# Shaping a nanobody against the VapC endonuclease

The target is the tRNA(fMet)-specific endonuclease VapC from Methanobacteriaceae, and the binder is a nanobody. Each is numbered sequentially along its chain.

Target: MIFIDTGFIVGLVDSNDQWHNHAASLVSKINNEKRVICNAVIIESLNTIGKRLGSEAIKQLYINLKENFIIYNENRALYDKAVSTQIKYGGKLSLADSIIIEIMKELNITKIVSFDHHFDNKEKIVRIAH

Starting nanobody: QVQLVESGGGLVQPGGSLRLSCAASGFTFMKYSMNWYRQVPGQGLEWVTSINDKGSKDYADSVKGRFTVSRDNPKSTVSLQMNSLKPEDTGVYYCMAILPDANKLIHWGQGTQVTVSS

This is the structural model for those sequences.
């Protein structure tokens, strides 16, 4: 299993994104993997794509997220852990990044496809960006 | 239904050239990025090149300067000109499309074999 963050999804979907060709080059890293996202990733991706590309893109991205990914549904207990992780790192991680870290721990996922350097040097997480 | 059909593979000697073609159907070709990947024996699936809807191109370091990607939007085709071929270029070459407007995001062709051997 591999975790997928917002930056990769937005980069793949928006052909004008600075990461578009880079995201396309990483498709082989995820093609045969069980791909996991969470509600925080869905929220960020739809908000970003909606602002850039409009309503029809929101509709299609939401369908694609449901069809192509395993969706982890964060509960209160996970949010409690994520806030504690955010505090542990001095508030330098976003809540979304802290949620991702806690989901990866719970599911024993060690790999994330991300252009966000904040996942570097976090316990057993290996960031795939190349 | 989306279809990607690669052609133009074959046997060639080192230093030779081949031109691959990918015929696309079932979607509005000009709207989307097109990509070439290859499966090299003893290695995994490897990205080769991309061309976006605006014609912006990017290449893997291993092929830069030797391979040229192009697209013909009226014919719904993407092509890969491969020059100065090496034995390391041997593999199955796949066309890939990212289709955000479709239910399935990533679409692969069936592949075409390229063999570089003496």
């Amino acid at each position: 299993m591999i975790f997928i963050d917002t930056g990769f999804i937005v980069g793949l979907v928006d052909s004008n994104d600075q990461w578009h060709n880079h995201a396309a080059s990483l498709v082989s890293k995820i093609n045969n993997e069980k791909r996991v996202i969470c509600n925080a990733v869905i929220i960020e991706s739809l908000n970003t794509i909606g602002k850039r590309l409009g309503s029809e893109a929101i509709k299609q991205l939401y369908i694609n997220l449901k069809e192509n990914f395993i969706i982890y549904n964060e509960n209160r207990a996970l949010y409690d852990k994520a806030v504690s992780t955010q505090i542990k790192y001095g508030g330098k991680l976003s809540l979304a990044d802290s949620i991702i870290i806690e989901i990866m721990k719970e599911l024993n996922i060690t790999k994330i496809v991300s252009f966000d350097h904040h996942f570097d040097n976090k316990e057993k997480i290996v960031r795939i960006a190349h | 239904q989306v279809q990607l059909v690669e052609s133009g593979g074959g046997l060639v000697q080192p230093g030779g050239s081949l031109r691959l073609s990918c015929a696309a159907s079932g979607f509005t070709f000009m709207k989307y990025s097109m990509n070439w990947y290859r499966q090299v024996p003893g290695q995994g699936l490897e990205w080769v090149t991309s061309i976006n809807d605006k014609g912006s191109k990017d290449y893997a370091d291993s092929v830069k300067g030797r391979f040229t990607v192009s697209r013909d939007n009226p014919k719904s085709t993407v092509s890969l000109q491969m020059n100065s071929l090496k034995p390391e270029d041997t593999g199955v070459y796949y066309c890939m499309a990212i289709l955000p407007d479709a239910n399935k995001l990533i679409h692969w062709g069936q592949g075409t074999q390229v063999t570089v051997s003496s």

The nanobody initially lies across two helical stretches of the target. Its framework residues Tyr37, Leu45 and Trp47 cover target residues 24–28. CDR1 and CDR2 meet target Ser15, Asn16, His20 and Asn21, while CDR3 reaches target Leu12, Val13, Val27 and Asn64.

All structures and outcomes here are computed predictions, untested by experiment. Each variant is built on the best design so far, called the reference, and its substitutions carry forward only if it becomes the new reference.

## 1. Y32T+S56N

With Y32T+S56N, predicted binding gets better. Position 32 in CDR1 has no stable contact before or after, and position 56 in CDR2 only grazes target Asn21, so the contacts leave the gain unexplained. This variant becomes the reference.

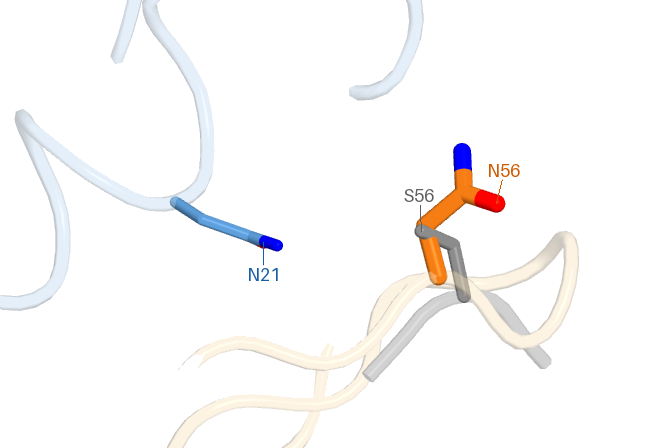
S56N beside target Asn21, with the old side chain gray, the new one orange and target residues blue. The close-ups each come from a single predicted structure, whose polar contacts are dashed; the description keeps to bonds found in a majority of the models.

## 2. S33G

Should S33G be adopted, the target is expected to be held more tightly. Glycine gives up this CDR1 serine's hydrogen bond and packing with target His20, but binder Asn56 and Asp58 gain hydrogen bonds to target Asn21. Removing the side chain may let CDR2 settle closer. Gly33 joins the reference.

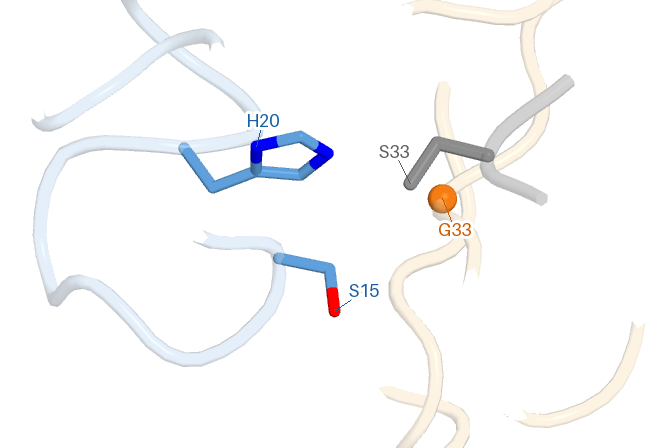
S33G near target Ser15 and His20.

## 3. N103Y

The modelled interface of N103Y is about as good as the reference's. This CDR3 position keeps its packing on target Glu67 and its backbone hydrogen bond to target Asn68. The ring adds contact with target Ile63, to no evident benefit, and Asn103 stays.

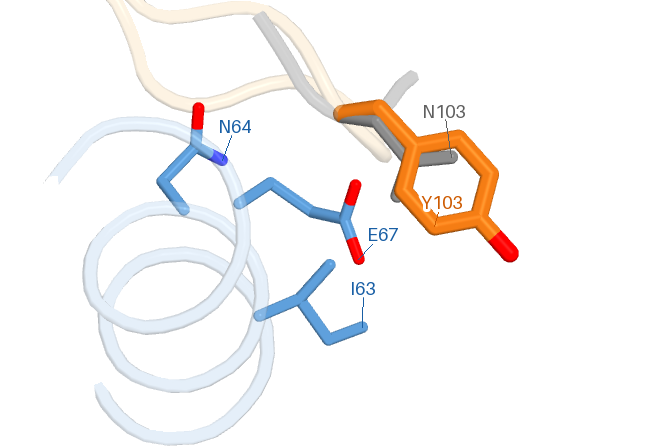
N103Y with target Ile63, Asn64 and Glu67.

## 4. D53N+K57T+D58L+I98D

For D53N+K57T+D58L+I98D, the predicted result is a large loss of binding. The model cannot place this variant reliably. Binder Ile98 in CDR3 had rested on target Leu12 and Ala24, and burying a charge there is a plausible cause, though the three CDR2 changes could contribute.

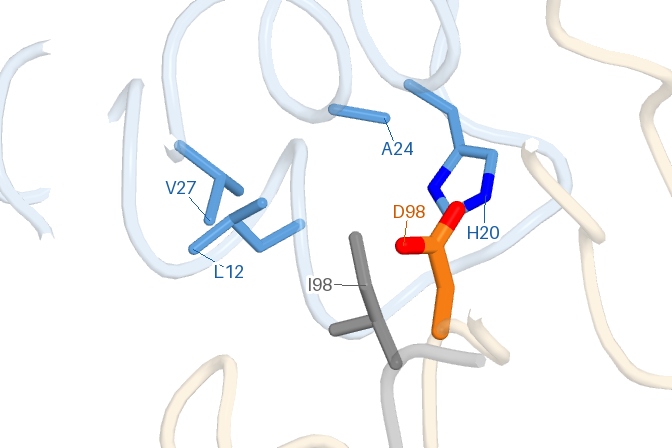
I98D, laid onto the earlier design's pose, with target Leu12, His20, Ala24 and Val27.

## 5. S50T+L105V

When it comes to S50T+L105V, predicted binding gets worse. Thr50 in CDR2 lies against target Asn21 as serine did. In CDR3, Val105 touches target Asn64 but lacks leucine's backbone hydrogen bond to it. That loss may outweigh a new bond from binder Asn52 to the target Ser15 backbone.

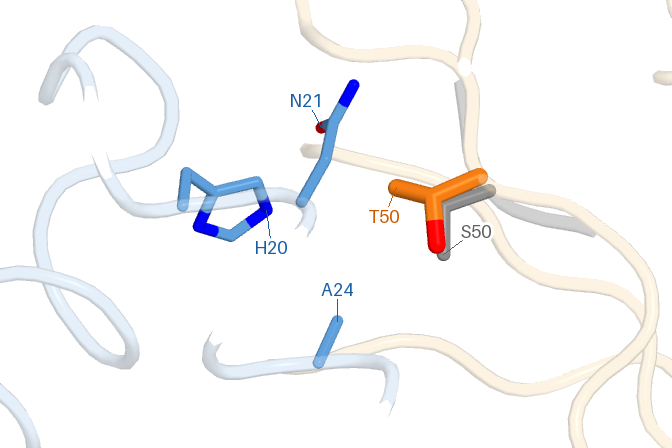
S50T with target His20, Asn21 and Ala24.

## 6. T32R+D53G+L105T

With T32R+D53G+L105T, the nanobody is expected to hold the target more weakly. Arg32 only brushes target Ser15, while Gly53 and Thr105 still hydrogen-bond to target Ser15 and Asn64, respectively. The cost may lie farther away: binder Tyr37 loses its bonds to the backbone of target Val27 and Ser28, and binder Met96 leaves Val27.

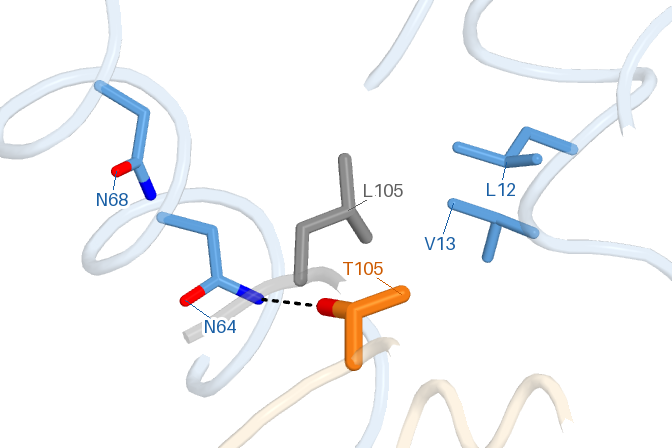
L105T with target Leu12, Val13, Asn64 and Asn68.

## 7. S50R+M96I+P100W+I106L

The interface of S50R+M96I+P100W+I106L is predicted to be far worse than the reference's, and no dependable binding arrangement emerges. Arginine replaces a small residue against target Asn21, and tryptophan replaces a proline nestled among target Val13, Gln60 and Leu61. Either could cause crowding, and both swaps at 96 and 106 reshape residues that covered target Val27.

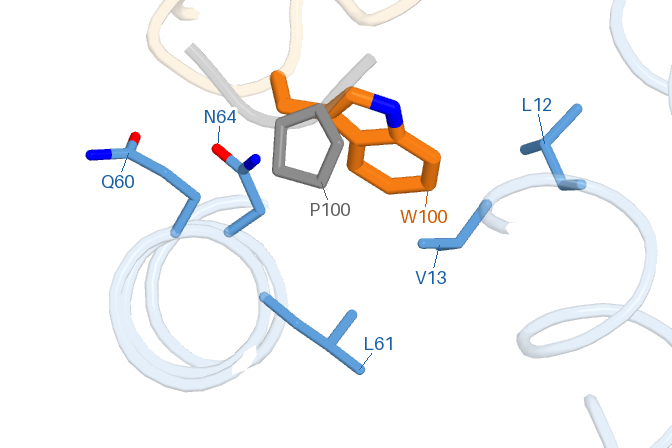
P100W with target Leu12, Val13, Gln60, Leu61 and Asn64.

## 8. G33N+P100Y+L105S

Modelling G33N+P100Y+L105S gives a large loss in binding, again without a reliable placement. A side chain returns at 33, beside target His20, and another aromatic ring arrives at 100. Both may be too bulky, but their effects cannot be separated from shrinking binder Leu105.

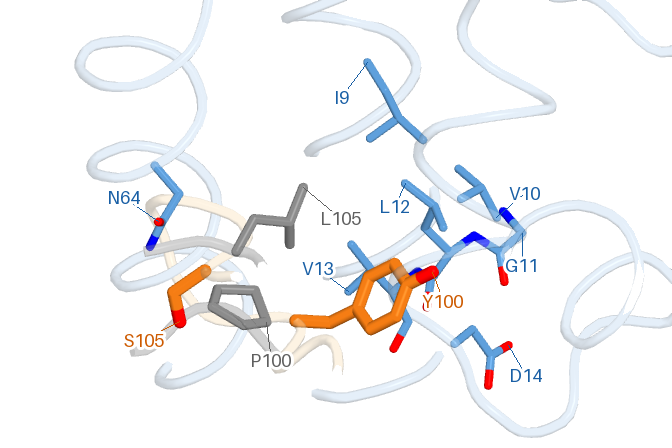
P100Y+L105S, laid onto the earlier design's pose, near target Leu12, Val13 and Asn64.

## 9. D58L+P100I+A102N+N103G

With D58L+P100I+A102N+N103G, predicted binding improves. Leu58 trades a hydrogen bond for packing across target Asn21 and His22, and Ile100 keeps proline's partners. The backbones of Asn102 and Gly103 now bond to target Gln60, and Gly103 also to Asn64, replacing contacts with Glu67 and Asn68. Binder Leu105 gains target Leu12 and Val13.

A more flexible CDR3 may seat better, though no one substitution can be credited. All four enter the reference.

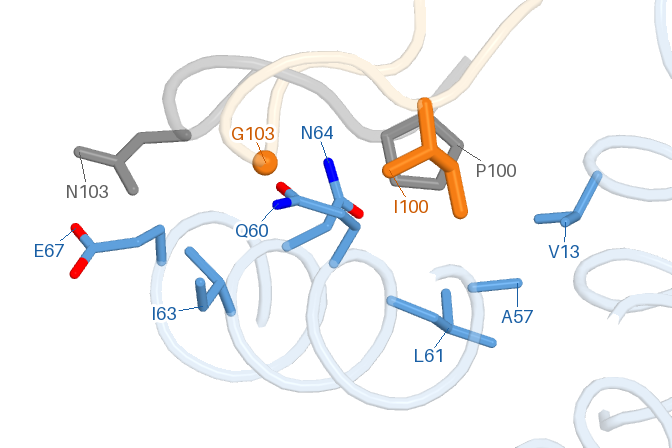
P100I+N103G with target Val13, Gln60, Leu61 and Asn64.

## 10. S50H+N102G+I106W

Should S50H+N102G+I106W be adopted, the target is expected to be held far more weakly. His50 adds contacts around target Asn21, and Trp106 extends from target Val27 to Leu12, Ile30 and Asn31. However, Gly102 loses the bond to target Gln60, and binder Lys31 and Asn56 lose theirs to target Ser15 and Asn21. The larger side chains may gain contacts by displacing their neighbors.

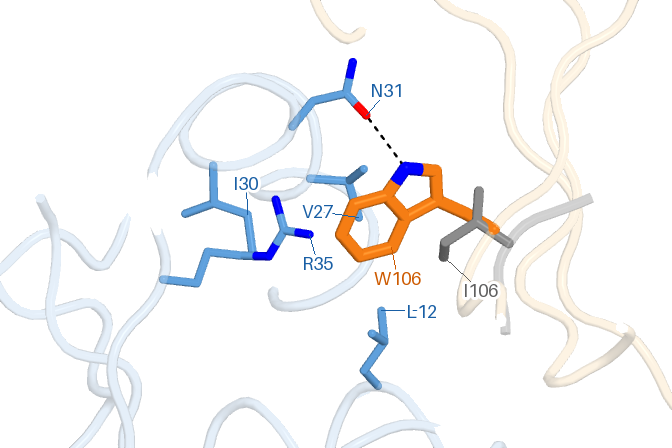
I106W with target Leu12, Val27, Ile30 and Asn31.

## 11. D53N+K57T

The computed interface of D53N+K57T roughly equals that of the reference, which stays. Asn53 still lies on target Ser15 but hydrogen-bonds to Asn16 instead, and position 57 remains peripheral. Since this pair is tolerated and D58L appears in variant 9, I98D becomes the main suspect in variant 4.

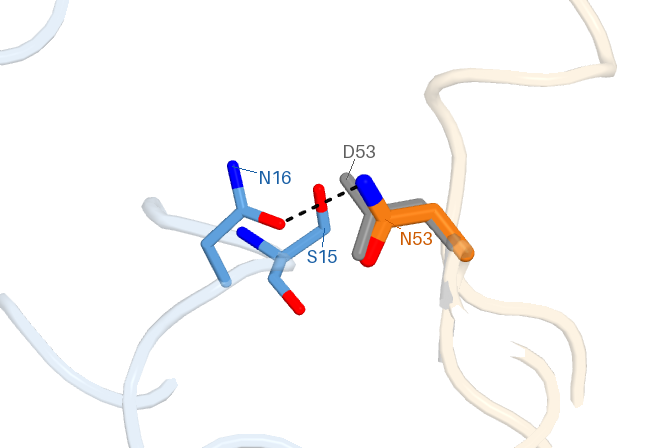
D53N with target Ser15 and Asn16.

## 12. I51M+I98A+D101I

For I51M+I98A+D101I, the predicted result is a gain in binding. Positions 51 and 101 still only skim the target. Ala98 keeps target Leu12 while giving up His20 and Ala24, and binder Ile100 and Ile106 newly reach target Asn64 and Leu12, respectively. A smaller residue at 98 may let CDR3 close in. All three are carried forward.

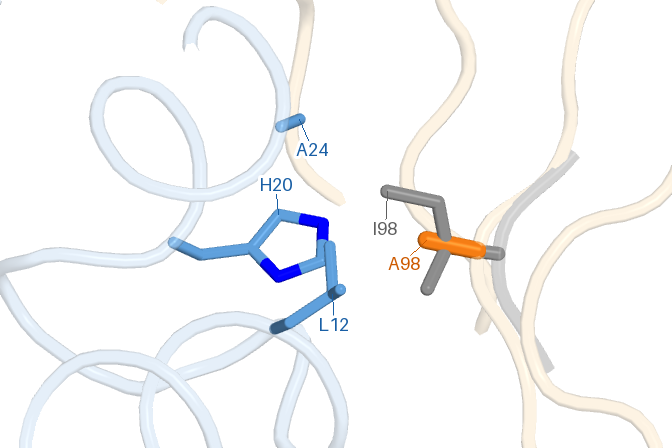
I98A with target Leu12, His20 and Ala24.

## 13. M51N+K57Q+G103S+I106S

When it comes to M51N+K57Q+G103S+I106S, predicted binding gets much worse. Positions 51 and 57 stay marginal. Ser103 bonds to target Glu67 in place of Gln60 and Asn64, while small, polar Ser106 gives up isoleucine's packing on target Leu12 and Val27. Binder Tyr37 also loses two bonds to the target backbone, suggesting a wider loosening.

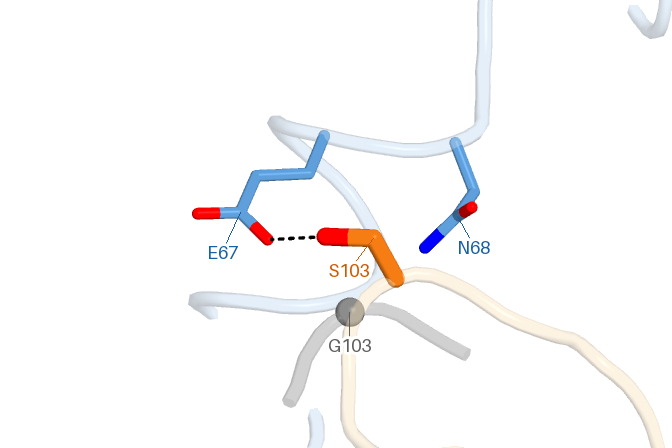
G103S, with the old binder laid onto the new pose, near target Glu67 and Asn68.

## 14. T32I+K54Y

With T32I+K54Y, the grip on the target is expected to weaken. Ile32 remains marginal, and Tyr54 rests on target Asn16 as lysine did. Neighboring binder Asp53 loses its hydrogen bond to target Ser15, which may account for the decline.

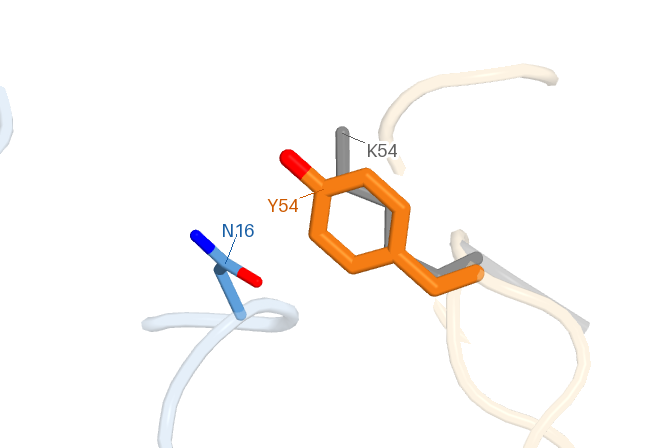
K54Y beside target Asn16.

## 15. G33L

The interface of G33L is predicted to be far worse than the reference's, with no trustworthy placement on the target. This single substitution isolates the position. With glycine beating serine and leucine faring so poorly, there seems to be little room beside target Ser15 and His20.

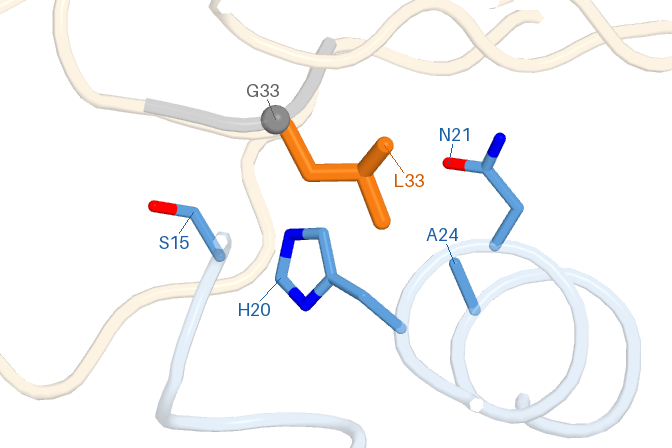
G33L with target Ser15, His20, Asn21 and Ala24.

## 16. D53S+L58I+I100T+K104E

Modelling D53S+L58I+I100T+K104E gives a loss in binding. Ser53 bonds to target Ser15 and Asn16, Ile58 keeps leucine's partners, and position 104 stays peripheral. The likeliest cause is Thr100: shorter and more polar than isoleucine, it retains target Gln60 but loses Val13, Ala57, Leu61 and Asn64.

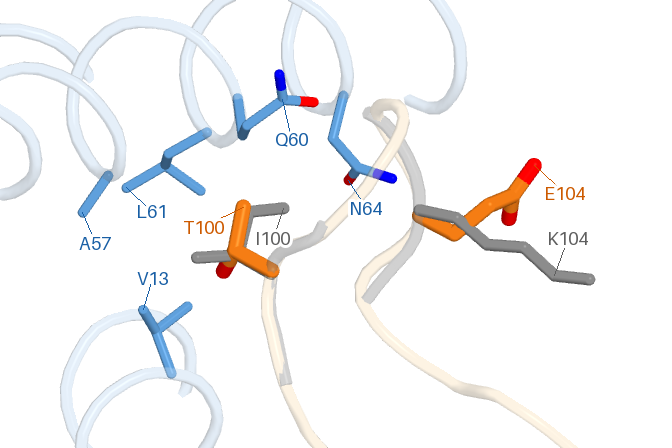
I100T+K104E with target Val13, Ala57, Gln60, Leu61 and Asn64.

## 17. D53N+A98S+I100L

With D53N+A98S+I100L, predicted binding stays about where it was. Asn53 again bonds to target Asn16, and Ser98 trades packing on target Leu12 for a hydrogen bond to His20. Leu100 loses target Val13 and Asn64 but keeps Ala57, Gln60 and Leu61. Similar size may explain the tolerance, and the reference is unchanged.

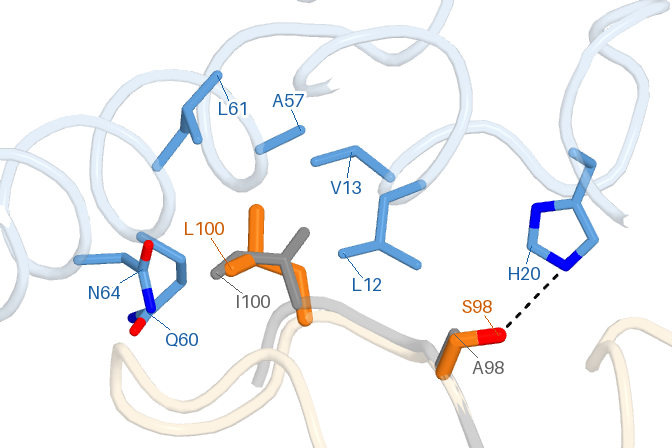
I100L+A98S with target Leu12, Val13, His20, Gln60 and Leu61.

## 18. T32K+K57S

Should T32K+K57S be adopted, the target is expected to be held far more weakly. Both positions only graze the target before and after, at Ser15 and Asn21 respectively. Binder Lys54 loses its packing on target Asn16, but that hardly explains so large a drop.

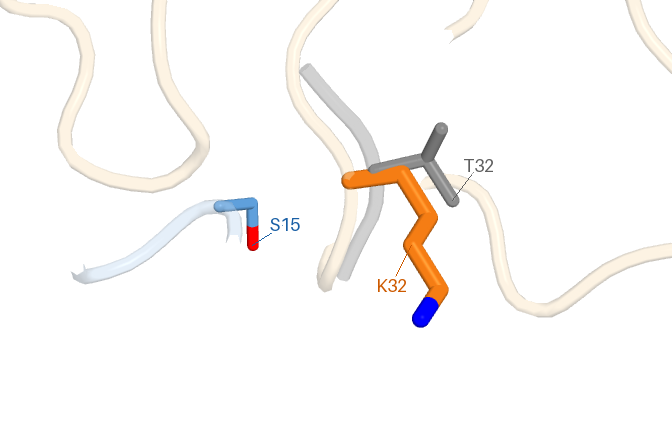
T32K beside target Ser15.

## The resulting design and what the target favors

The best design is variant 12, which combines Y32T+S33G+I51M+S56N+D58L+I98A+P100I+D101I+A102N+N103G. It is predicted to bind far better than the starting nanobody, and its interface is modelled with confidence.

Final nanobody: QVQLVESGGGLVQPGGSLRLSCAASGFTFMKTGMNWYRQVPGQGLEWVTSMNDKGNKLYADSVKGRFTVSRDNPKSTVSLQMNSLKPEDTGVYYCMAALIINGKLIHWGQGTQVTVSS

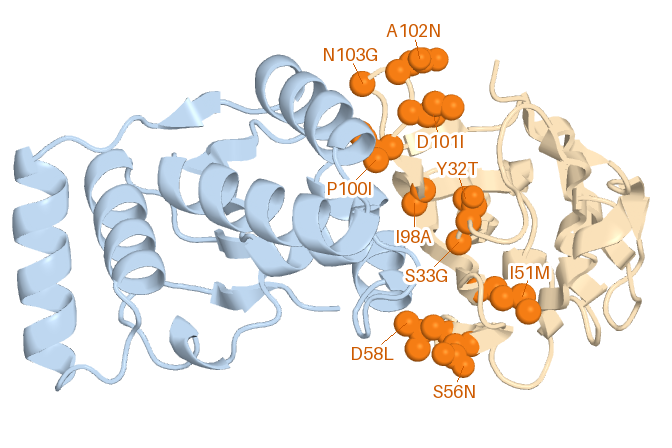
The whole final complex, with the target pale blue, the binder pale orange and side chains that differ from the start as orange spheres.

The predictions favor aliphatic CDR3 side chains over the target's nonpolar patches: isoleucine or leucine at 100 against Leu61 and its neighbors, and Leu105 and Ile106 over Leu12, Val13 and Val27. Position 98 does well when small and uncharged, while Asn102 and Gly103 present their backbone to target Gln60 and Asn64.

Elsewhere they favor glycine at 33, serine at 50 and leucine at 58, with CDR1 and CDR2 hydrogen-bonding to target Ser15 and Asn21. Position 53 accepts aspartate or asparagine. Framework Tyr37 should keep its bonds to the backbone of target residues 24–28.

The clearest thing to avoid is bulk at 33. Variants with several substitutions also argue, less directly, against larger residues at 50, aromatics at 100, charge at 98, positive charge at 32, and small polar residues at 100, 105 or 106.